Sequence changes in a nanobody against an Xre-like antitoxin

The target is an antitoxin Xre-like helix-turn-helix domain-containing protein from Gammaproteobacteria.

Target sequence: MQALAQLDPKTVLSKALLNAGKDLGLTQAEVGAVIGRNRTRLRDGIDPASKEGELALLLIRLHRSLFALTGGQGPDMKHFMATPNHLSLGVPKEQIGSVQGLVKMVNLLDGLRGKI

Starting nanobody, numbered sequentially along the chain: QVQLQESGGGLVQAGGSLRLSCAASGYTDGIIAMAWYRQAPGKEREFVAAIDYTGSTEYADSVKGRFTISRDNAKNTVYLQMNSLKPEDTAVYYCAAYEITRSSLKLYWGQGTQVTVSS

Predicted structure:
């Protein structure tokens, strides 16, 4: 059965995470590092209430905000993640390697969208 | 928090078409995917089609090539265009949405709309 076919939260989260990572230009190893899970287990459903799940939701939130800001242009999202940014004071794909960096990046992108 | 309202169901002859709509209201900013499910009498609810916030779609094998899911960006409304309808498509069709917040993933269901396909 396909992941979305059952709308199982663990499988939906896992698929959304992998799609977000691909659009952002992250390797599966980099996605795994963000959420604290080995890359070979990224497809194994992720409990949204777990620590891994909370970090996955943040990365998905980051992707959704950047997707809105870039109009869904994949090359623009990848460029943003890989390029030193004077607002974040670093390279976004490197900064999201820590929980503090991930949270700050989500807040920055939400702020650029005018979110409260 | 999120409310889903289906419409567009009805009675149609085999080979006909219907278009279902699902309008999401409330705090919809966090919706990452919306989907259609259906439940025929005496059967379990089964997946039909889904679309995520990027526009990526997925279909059950039984409806591929006949059904199309789409989304209205401005209104958080999804549609299911159902063509070449068969009596076995007869079911209550439910809209579903996944919403994320900072720390949770929530699933919402509509109340359903009846689709009846006569031979």
């Amino acid at each position: 059965m396909q992941a979305l076919a059952q709308l199982d939260p663990k499988t939906v989260l896992s698929k959304a995470l992998l799609n977000a990572g691909k659009d952002l230009g992250l390797t599966q190893a980099e996605v795994g590092a963000v959420i604290g899970r080995n890359r070979t287990r990224l497809r194994d459903g992720i409990d949204p209430a777990s620590k891994e799940g909370e970090l996955a939701l943040l990365l998905i939130r980051l992707h959704r905000s950047l997707f809105a800001l870039t109009g869904g242009q994949g090359p623009d999202m990848k460029h943003f993640m890989a390029t030193p940014n004077h607002l974040s004071l670093g390279v976004p794909k490197e900064q999201i390697g820590s929980v503090q960096g991930l949270v700050k990046m989500v807040n920055l992108l939400d702020g650029l969208r005018g979110k409260i | 928090q999120v409310q889903l309202q289906e419409s567009g169901g009805g009675l149609v002859q085999a080979g006909g078409s219907l278009r279902l709509s699902c309008a999401a209201s409330g705090y919809t900013d966090g919706i990452i995917a919306m989907a259609w499910y259906r439940q025929a009498p005496g059967k379990e609810r089964e997946f039909v089609a889904a679309i995520d916030y990027t526009g990526s779609t997925e279909y059950a094998d039984s409806v591929k090539g006949r059904f199309t899911i789409s989304r209205d960006n401005a209104k958080n409304t999804v549609y299911l265009q159902m063509n070449s309808l068969k009596p076995e498509d007869t079911a209550v069709y439910y809209c579903a949405a996944y919403e994320i917040t900072r720390s949770s993933l929530k699933l919402y269901w509509g109340q359903g709309t009846q689709v009846t396909v006569s031979s």

All structures and all effects of sequence changes described here are computed predictions, not measurements.

1. What does Arg102Tyr/Leu107Phe do in the binder's CDR3? The pair is predicted to be neutral. Arg102 grazes target Leu57 and Leu58, and tyrosine only grazes target Arg61 instead, while position 107 trades a faint contact with target Leu7 for one with Gln6. Neither ring finds a surface to settle against, and the starting sequence remains the working design.

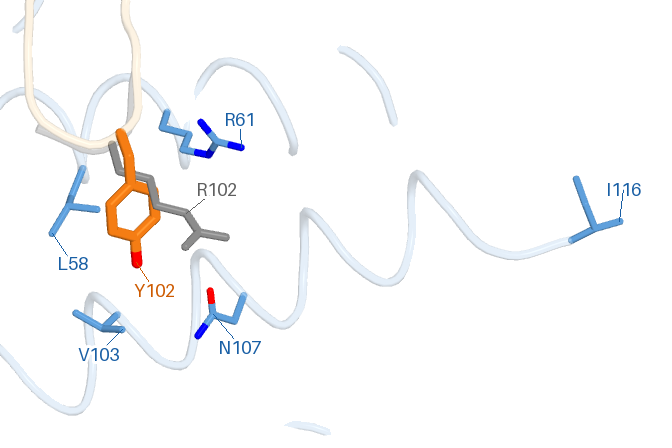
Arg102Tyr is shown with the old side chain in gray, the new one in orange and target residues, including Leu58 and Arg61, in blue. Here and below, any dashes link polar atoms that lie close in one sampled model; the text follows the consensus of the predictions, so the two can differ.

2. How does the binder fare with Tyr53Arg/Ser103Arg, in CDR2 and CDR3? This is predicted to be highly deleterious and is dropped. Tyr53 hydrogen-bonds to target His63 and lies against His63, Arg64 and Phe67, whereas Ser103 only brushes target Pro48 and Leu57. The variant cannot be placed on the target with confidence, so its contacts are unknown, and this trial alone cannot blame either arginine.

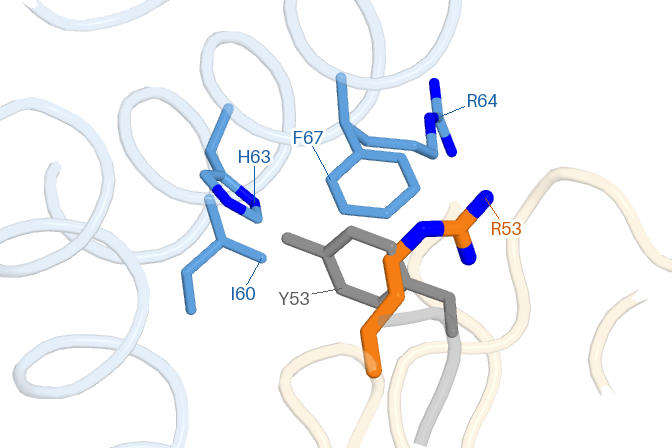
Tyr53Arg is shown with target Ile60, His63, Arg64 and Phe67.

3. What follows from Tyr53Phe/Glu99Lys? The changes are predicted to be harmless, but bring no gain and are not kept. Phe53 lacks the hydroxyl that bonds to target His63, and in a shifted pose it leaves Phe67 and reaches Ala16, Ala20 and Ile60. Binder Asp29 loses its backbone hydrogen bond to target Arg64 and its salt bridge to Arg113, losses the new packing may offset. Position 99 in CDR3 makes no lasting contact with either charge.

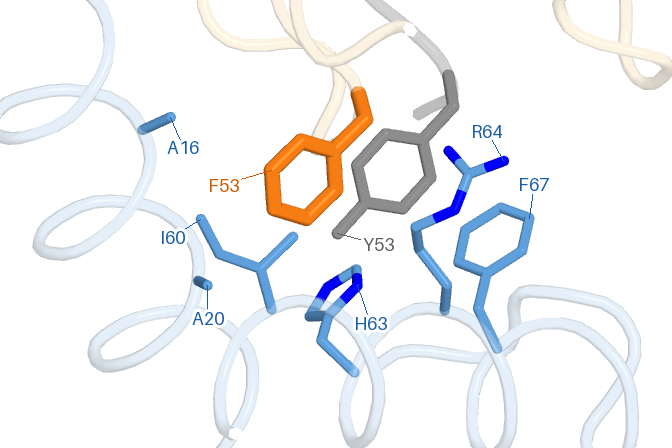
Tyr53Phe is shown among target Ala16, Ala20, Ile60, His63, Arg64 and Phe67.

4. Does Tyr59Ser in CDR2 make a difference? It is predicted to be neutral, so Tyr59 stays. The tyrosine only skims target Gln2, and serine has no stable contact. Nearby, binder Glu58 exchanges its salt bridge to target Lys15 for a hydrogen bond to the Gln2 backbone, and binder Asp52 meets target Met1.

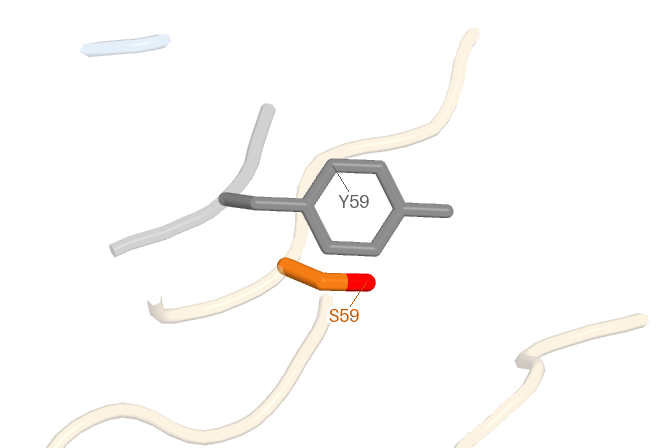
Tyr59Ser is shown, with no target residue near enough to draw.

5. What happens when Arg102Gly removes a CDR3 side chain? The change is predicted to be beneficial and enters the working design. In place of arginine's glancing contacts, Gly102 makes a backbone hydrogen bond to target Arg61. Binder Ser103 now rests against target Glu54, and binder Leu105 against target Leu57. Glycine's small size and flexible backbone probably let the loop sit closer to this helix.

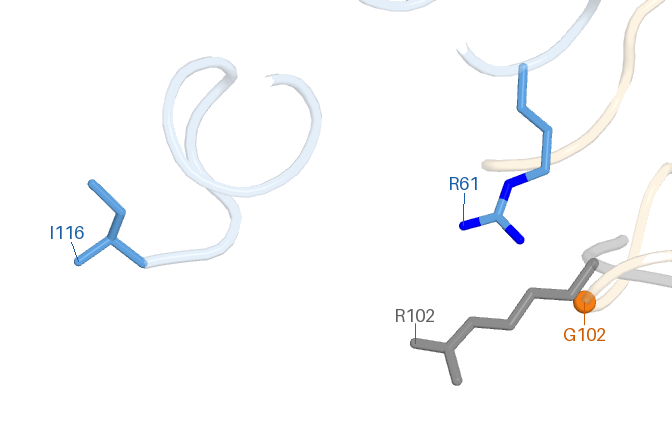
Arg102Gly is shown with target Arg61 and Ile116.

6. What comes of Tyr53Phe/Ser103Arg? The combination is predicted to be neutral and is set aside. Ser103 lies against target Glu54 and Leu58, while Arg103 forms a salt bridge with Glu54 and a backbone hydrogen bond with target Ala49. Phe53 again gives up the bond to target His63, the pose shifts, and binder Ile100 loses its packing against target Ile60 and Arg61. Gains and losses appear to cancel.

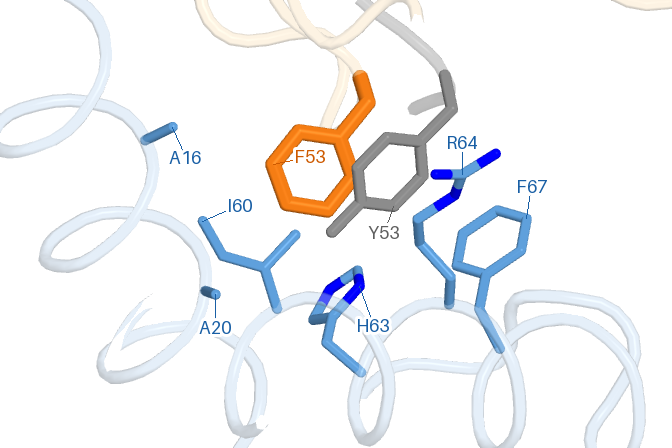
Tyr53Phe is shown beside target Ala16, Ala20, Ile60, His63, Arg64 and Phe67.

7. How does Ser103Leu affect the binder? Leucine is predicted to be helpful, and it is carried forward. Its target partners are still Glu54 and Leu58. A larger nonpolar side chain plausibly covers Leu58 and the hydrocarbon part of Glu54 more fully than serine can, improving an existing contact without adding a partner.

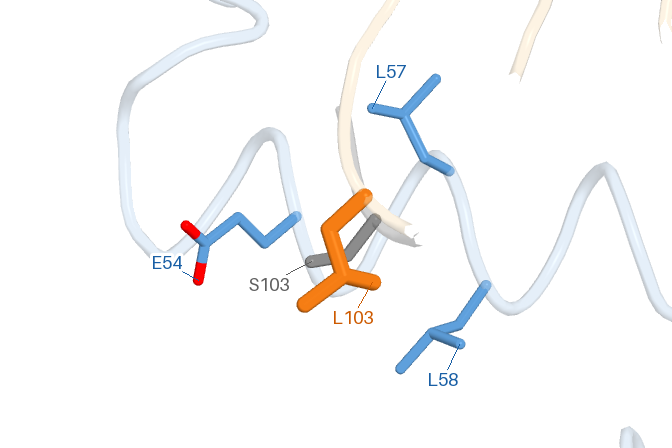
Ser103Leu is shown with target Glu54, Leu57 and Leu58.

8. What is the effect of Tyr98Phe in CDR3? Removing the hydroxyl is predicted to be harmless, and the working design stays as it is. The ring remains against target Val12 and swaps Leu7 for Pro9. Binder Tyr37 gains a hydrogen bond to the target's Leu7 backbone, while binder Asp29 loses contact with target Lys115.

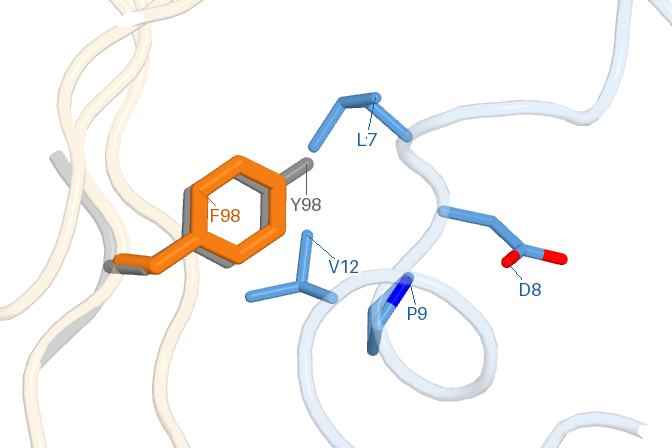
Tyr98Phe is shown with target Leu7, Asp8, Pro9 and Val12.

9. Does moving a side-chain branch with Leu103Ile matter? The swap is predicted to be neutral, and leucine is retained. Isoleucine sits against the same target residues, Glu54 and Leu58, suggesting that this spot responds more to nonpolar bulk than to exact shape.

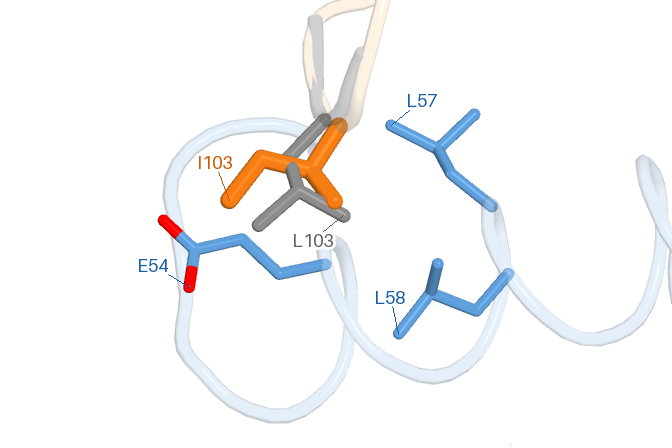
Leu103Ile is shown with target Glu54, Leu57 and Leu58.

10. What does Ser56Ile/Tyr98Phe bring? Together they are predicted to be beneficial, and both join the working design. In CDR2, Ser56 has no lasting contact, and Ile56 just reaches target Asn19. Phe98 again lies against target Pro9 and Val12, with binder Tyr37 bonding to the target's Leu7 backbone. Since Tyr98Phe alone is neutral on the same design, the gain seems to need Ile56, alone or with Phe98, though its faint contact hardly explains why.

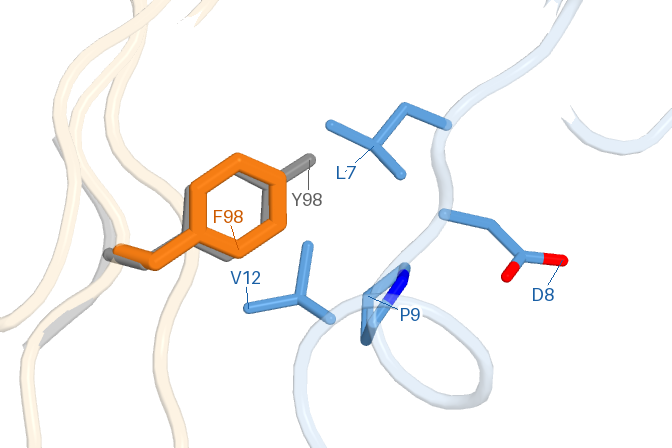
Tyr98Phe is shown beside target Leu7, Asp8, Pro9 and Val12.

11. What if Gly102Arg restores the starting residue? The reversal is predicted to be very harmful, so glycine stays. The backbone hydrogen bond to target Arg61 disappears, arginine finds no stable contact in return, and binder Phe98 loses target Pro9. A long, positive side chain near the target's Arg61 may keep the loop from seating.

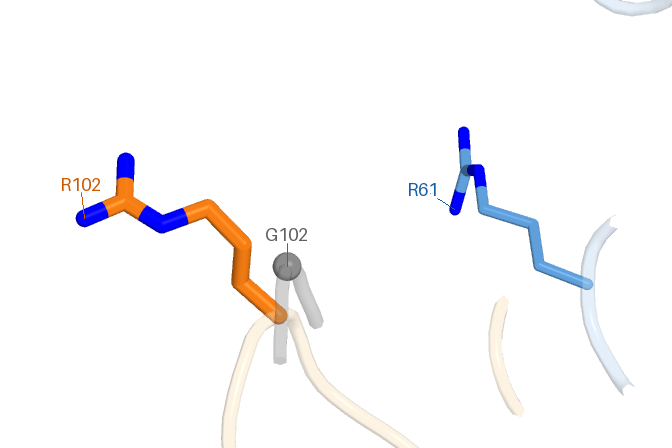
Gly102Arg is shown with target Arg61.

12. How does Ile56Leu/Ile100Val turn out? It is predicted to be deleterious and is not adopted. Leu56 brushes target Asn19 much as isoleucine does. In CDR3, the shorter Val100 keeps target Leu57 and Arg61 but no longer reaches Ile60. That lost nonpolar contact is a plausible cause, although the two changes are not tested separately.

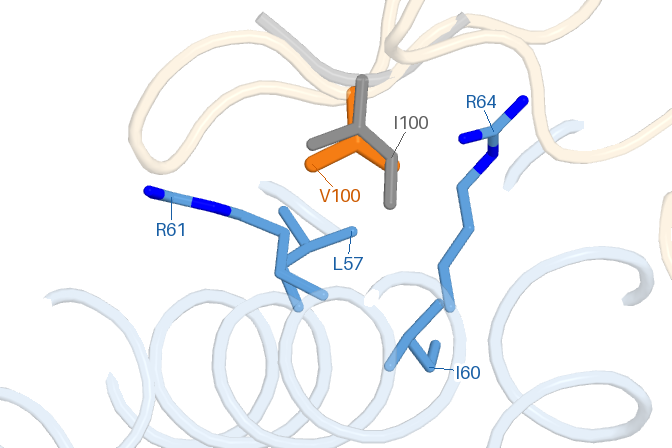
Ile100Val is shown with target Leu57, Ile60, Arg61 and Arg64.

13. What does Tyr53Arg do by itself? It is predicted to be strongly deleterious, and tyrosine is kept. Tyr53 fits against target His63, Arg64 and Phe67, but with arginine no reliable pose emerges. Because phenylalanine is tolerated in trials 3 and 6, the aromatic ring probably matters more than its hydrogen bond, and a positive charge may also be repelled by target Arg64.

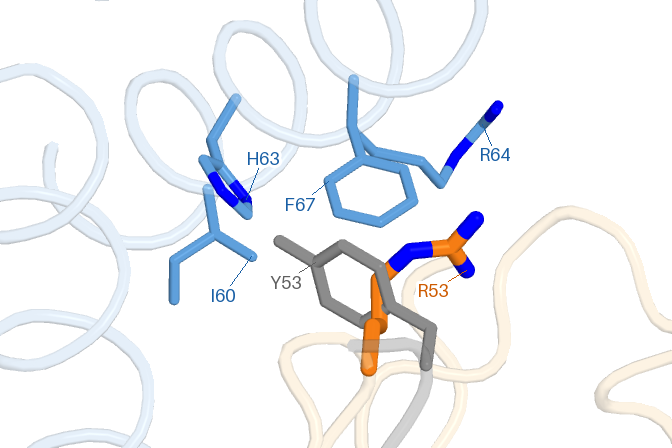
Tyr53Arg is shown beside target Ile60, His63, Arg64 and Phe67.

14. Where does Phe98Tyr/Leu103Ser, a return to two starting residues, lead? The pair is predicted to be very harmful and is discarded. Tyr98 holds target Val12 but loses Pro9, and Ser103 meets target Glu54 and Leu58 with less nonpolar surface than leucine. Trials 7 and 8 make position 103 the likelier cause, but neither change is isolated in this design, and the contacts do not fully explain so large a drop.

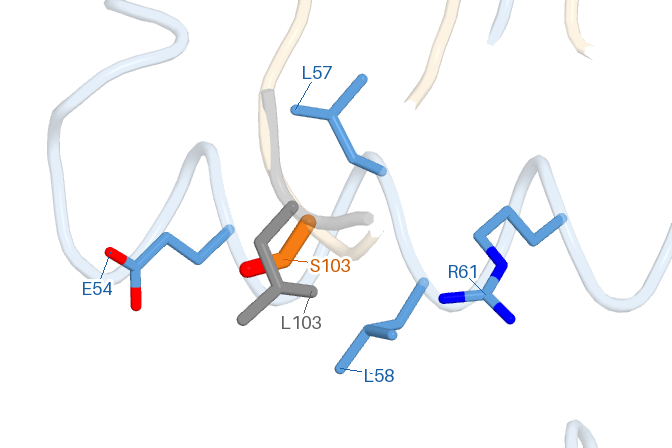
Leu103Ser is shown with target Glu54, Leu57, Leu58 and Arg61.

15. What does adding a methyl group through Gly102Ala do? Alanine is predicted to be highly deleterious, so the working design keeps glycine. The backbone hydrogen bond to target Arg61 survives, which means that bond alone cannot account for glycine's advantage. Contacts rearrange farther away: binder Tyr37 moves its hydrogen bond from target Leu7 to Leu4, and binder Phe47 and Phe98 lose target Leu7 and Pro9, respectively. The loop may need a close approach or backbone shape that only glycine allows.

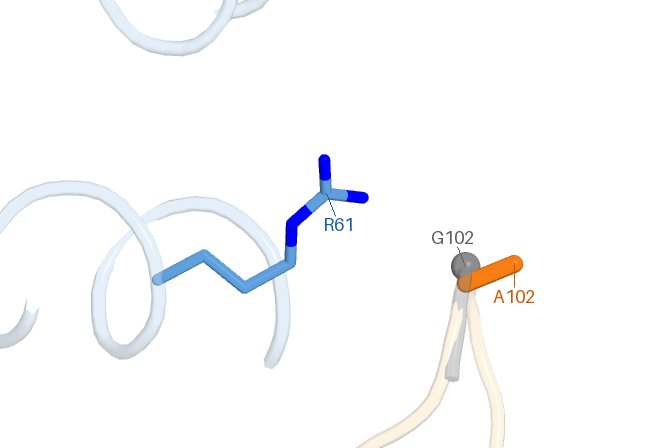
Gly102Ala is shown with target Arg61.

16. How does the binder respond to Ala33Leu/Glu58Gln? These changes are predicted to be helpful, and both are kept. In CDR1, Ala33 makes no lasting contact, whereas Leu33 reaches target Val12, which binder Phe98 also covers. In CDR2, Gln58 replaces the salt bridge to target Lys15 with a hydrogen bond. Added nonpolar packing and the lower cost of burying an uncharged group could each contribute, and their shares are unknown.

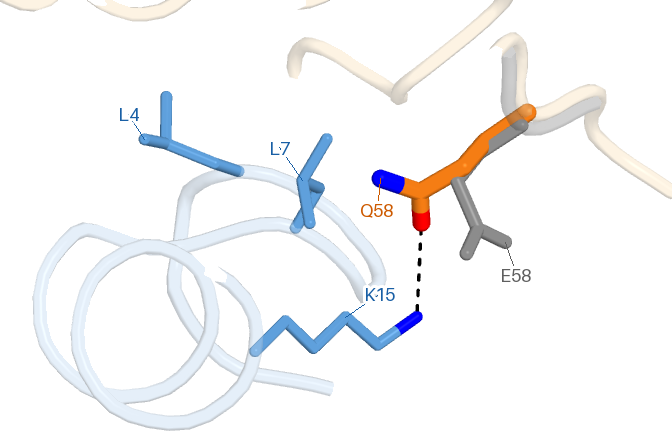
Glu58Gln is shown with target Leu4, Leu7 and Lys15.

The best design overall carries Ala33Leu/Ser56Ile/Glu58Gln/Tyr98Phe/Arg102Gly/Ser103Leu. It is predicted to be far better than the starting nanobody, and its interface is modelled with confidence.

Final sequence: QVQLQESGGGLVQAGGSLRLSCAASGYTDGIILMAWYRQAPGKEREFVAAIDYTGITQYADSVKGRFTISRDNAKNTVYLQMNSLKPEDTAVYYCAAFEITGLSLKLYWGQGTQVTVSS

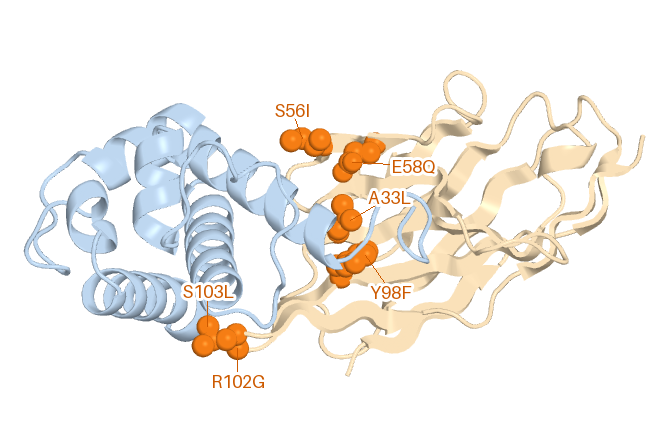
The whole final complex is shown with the target in pale blue, the binder in pale orange and the side chains that differ from the start as orange spheres.

Against this target, the predictions favor a CDR3 that lies closely along the target helix from Glu54 to Arg61. That means glycine at binder position 102 and leucine or isoleucine at 103, flanked by nonpolar Ile100 and Leu105. They also favor an aromatic ring at binder position 53, against target His63 and Arg64.

A second nonpolar patch, formed by target Leu4, Leu7, Pro9 and Val12, is covered by binder Leu33 and Phe98 together with framework Tyr37, Phe47 and Trp109. Polar links run from binder Asp29 to target Arg64 and Arg113, and from binder Gln58 to target Lys15. The binder's Leu33 and Gln58 are favored as a pair, as are Ile56 and Phe98. The predictions argue against arginine at 53, arginine or alanine at 102, and the combinations Ile56Leu/Ile100Val and Phe98Tyr/Leu103Ser.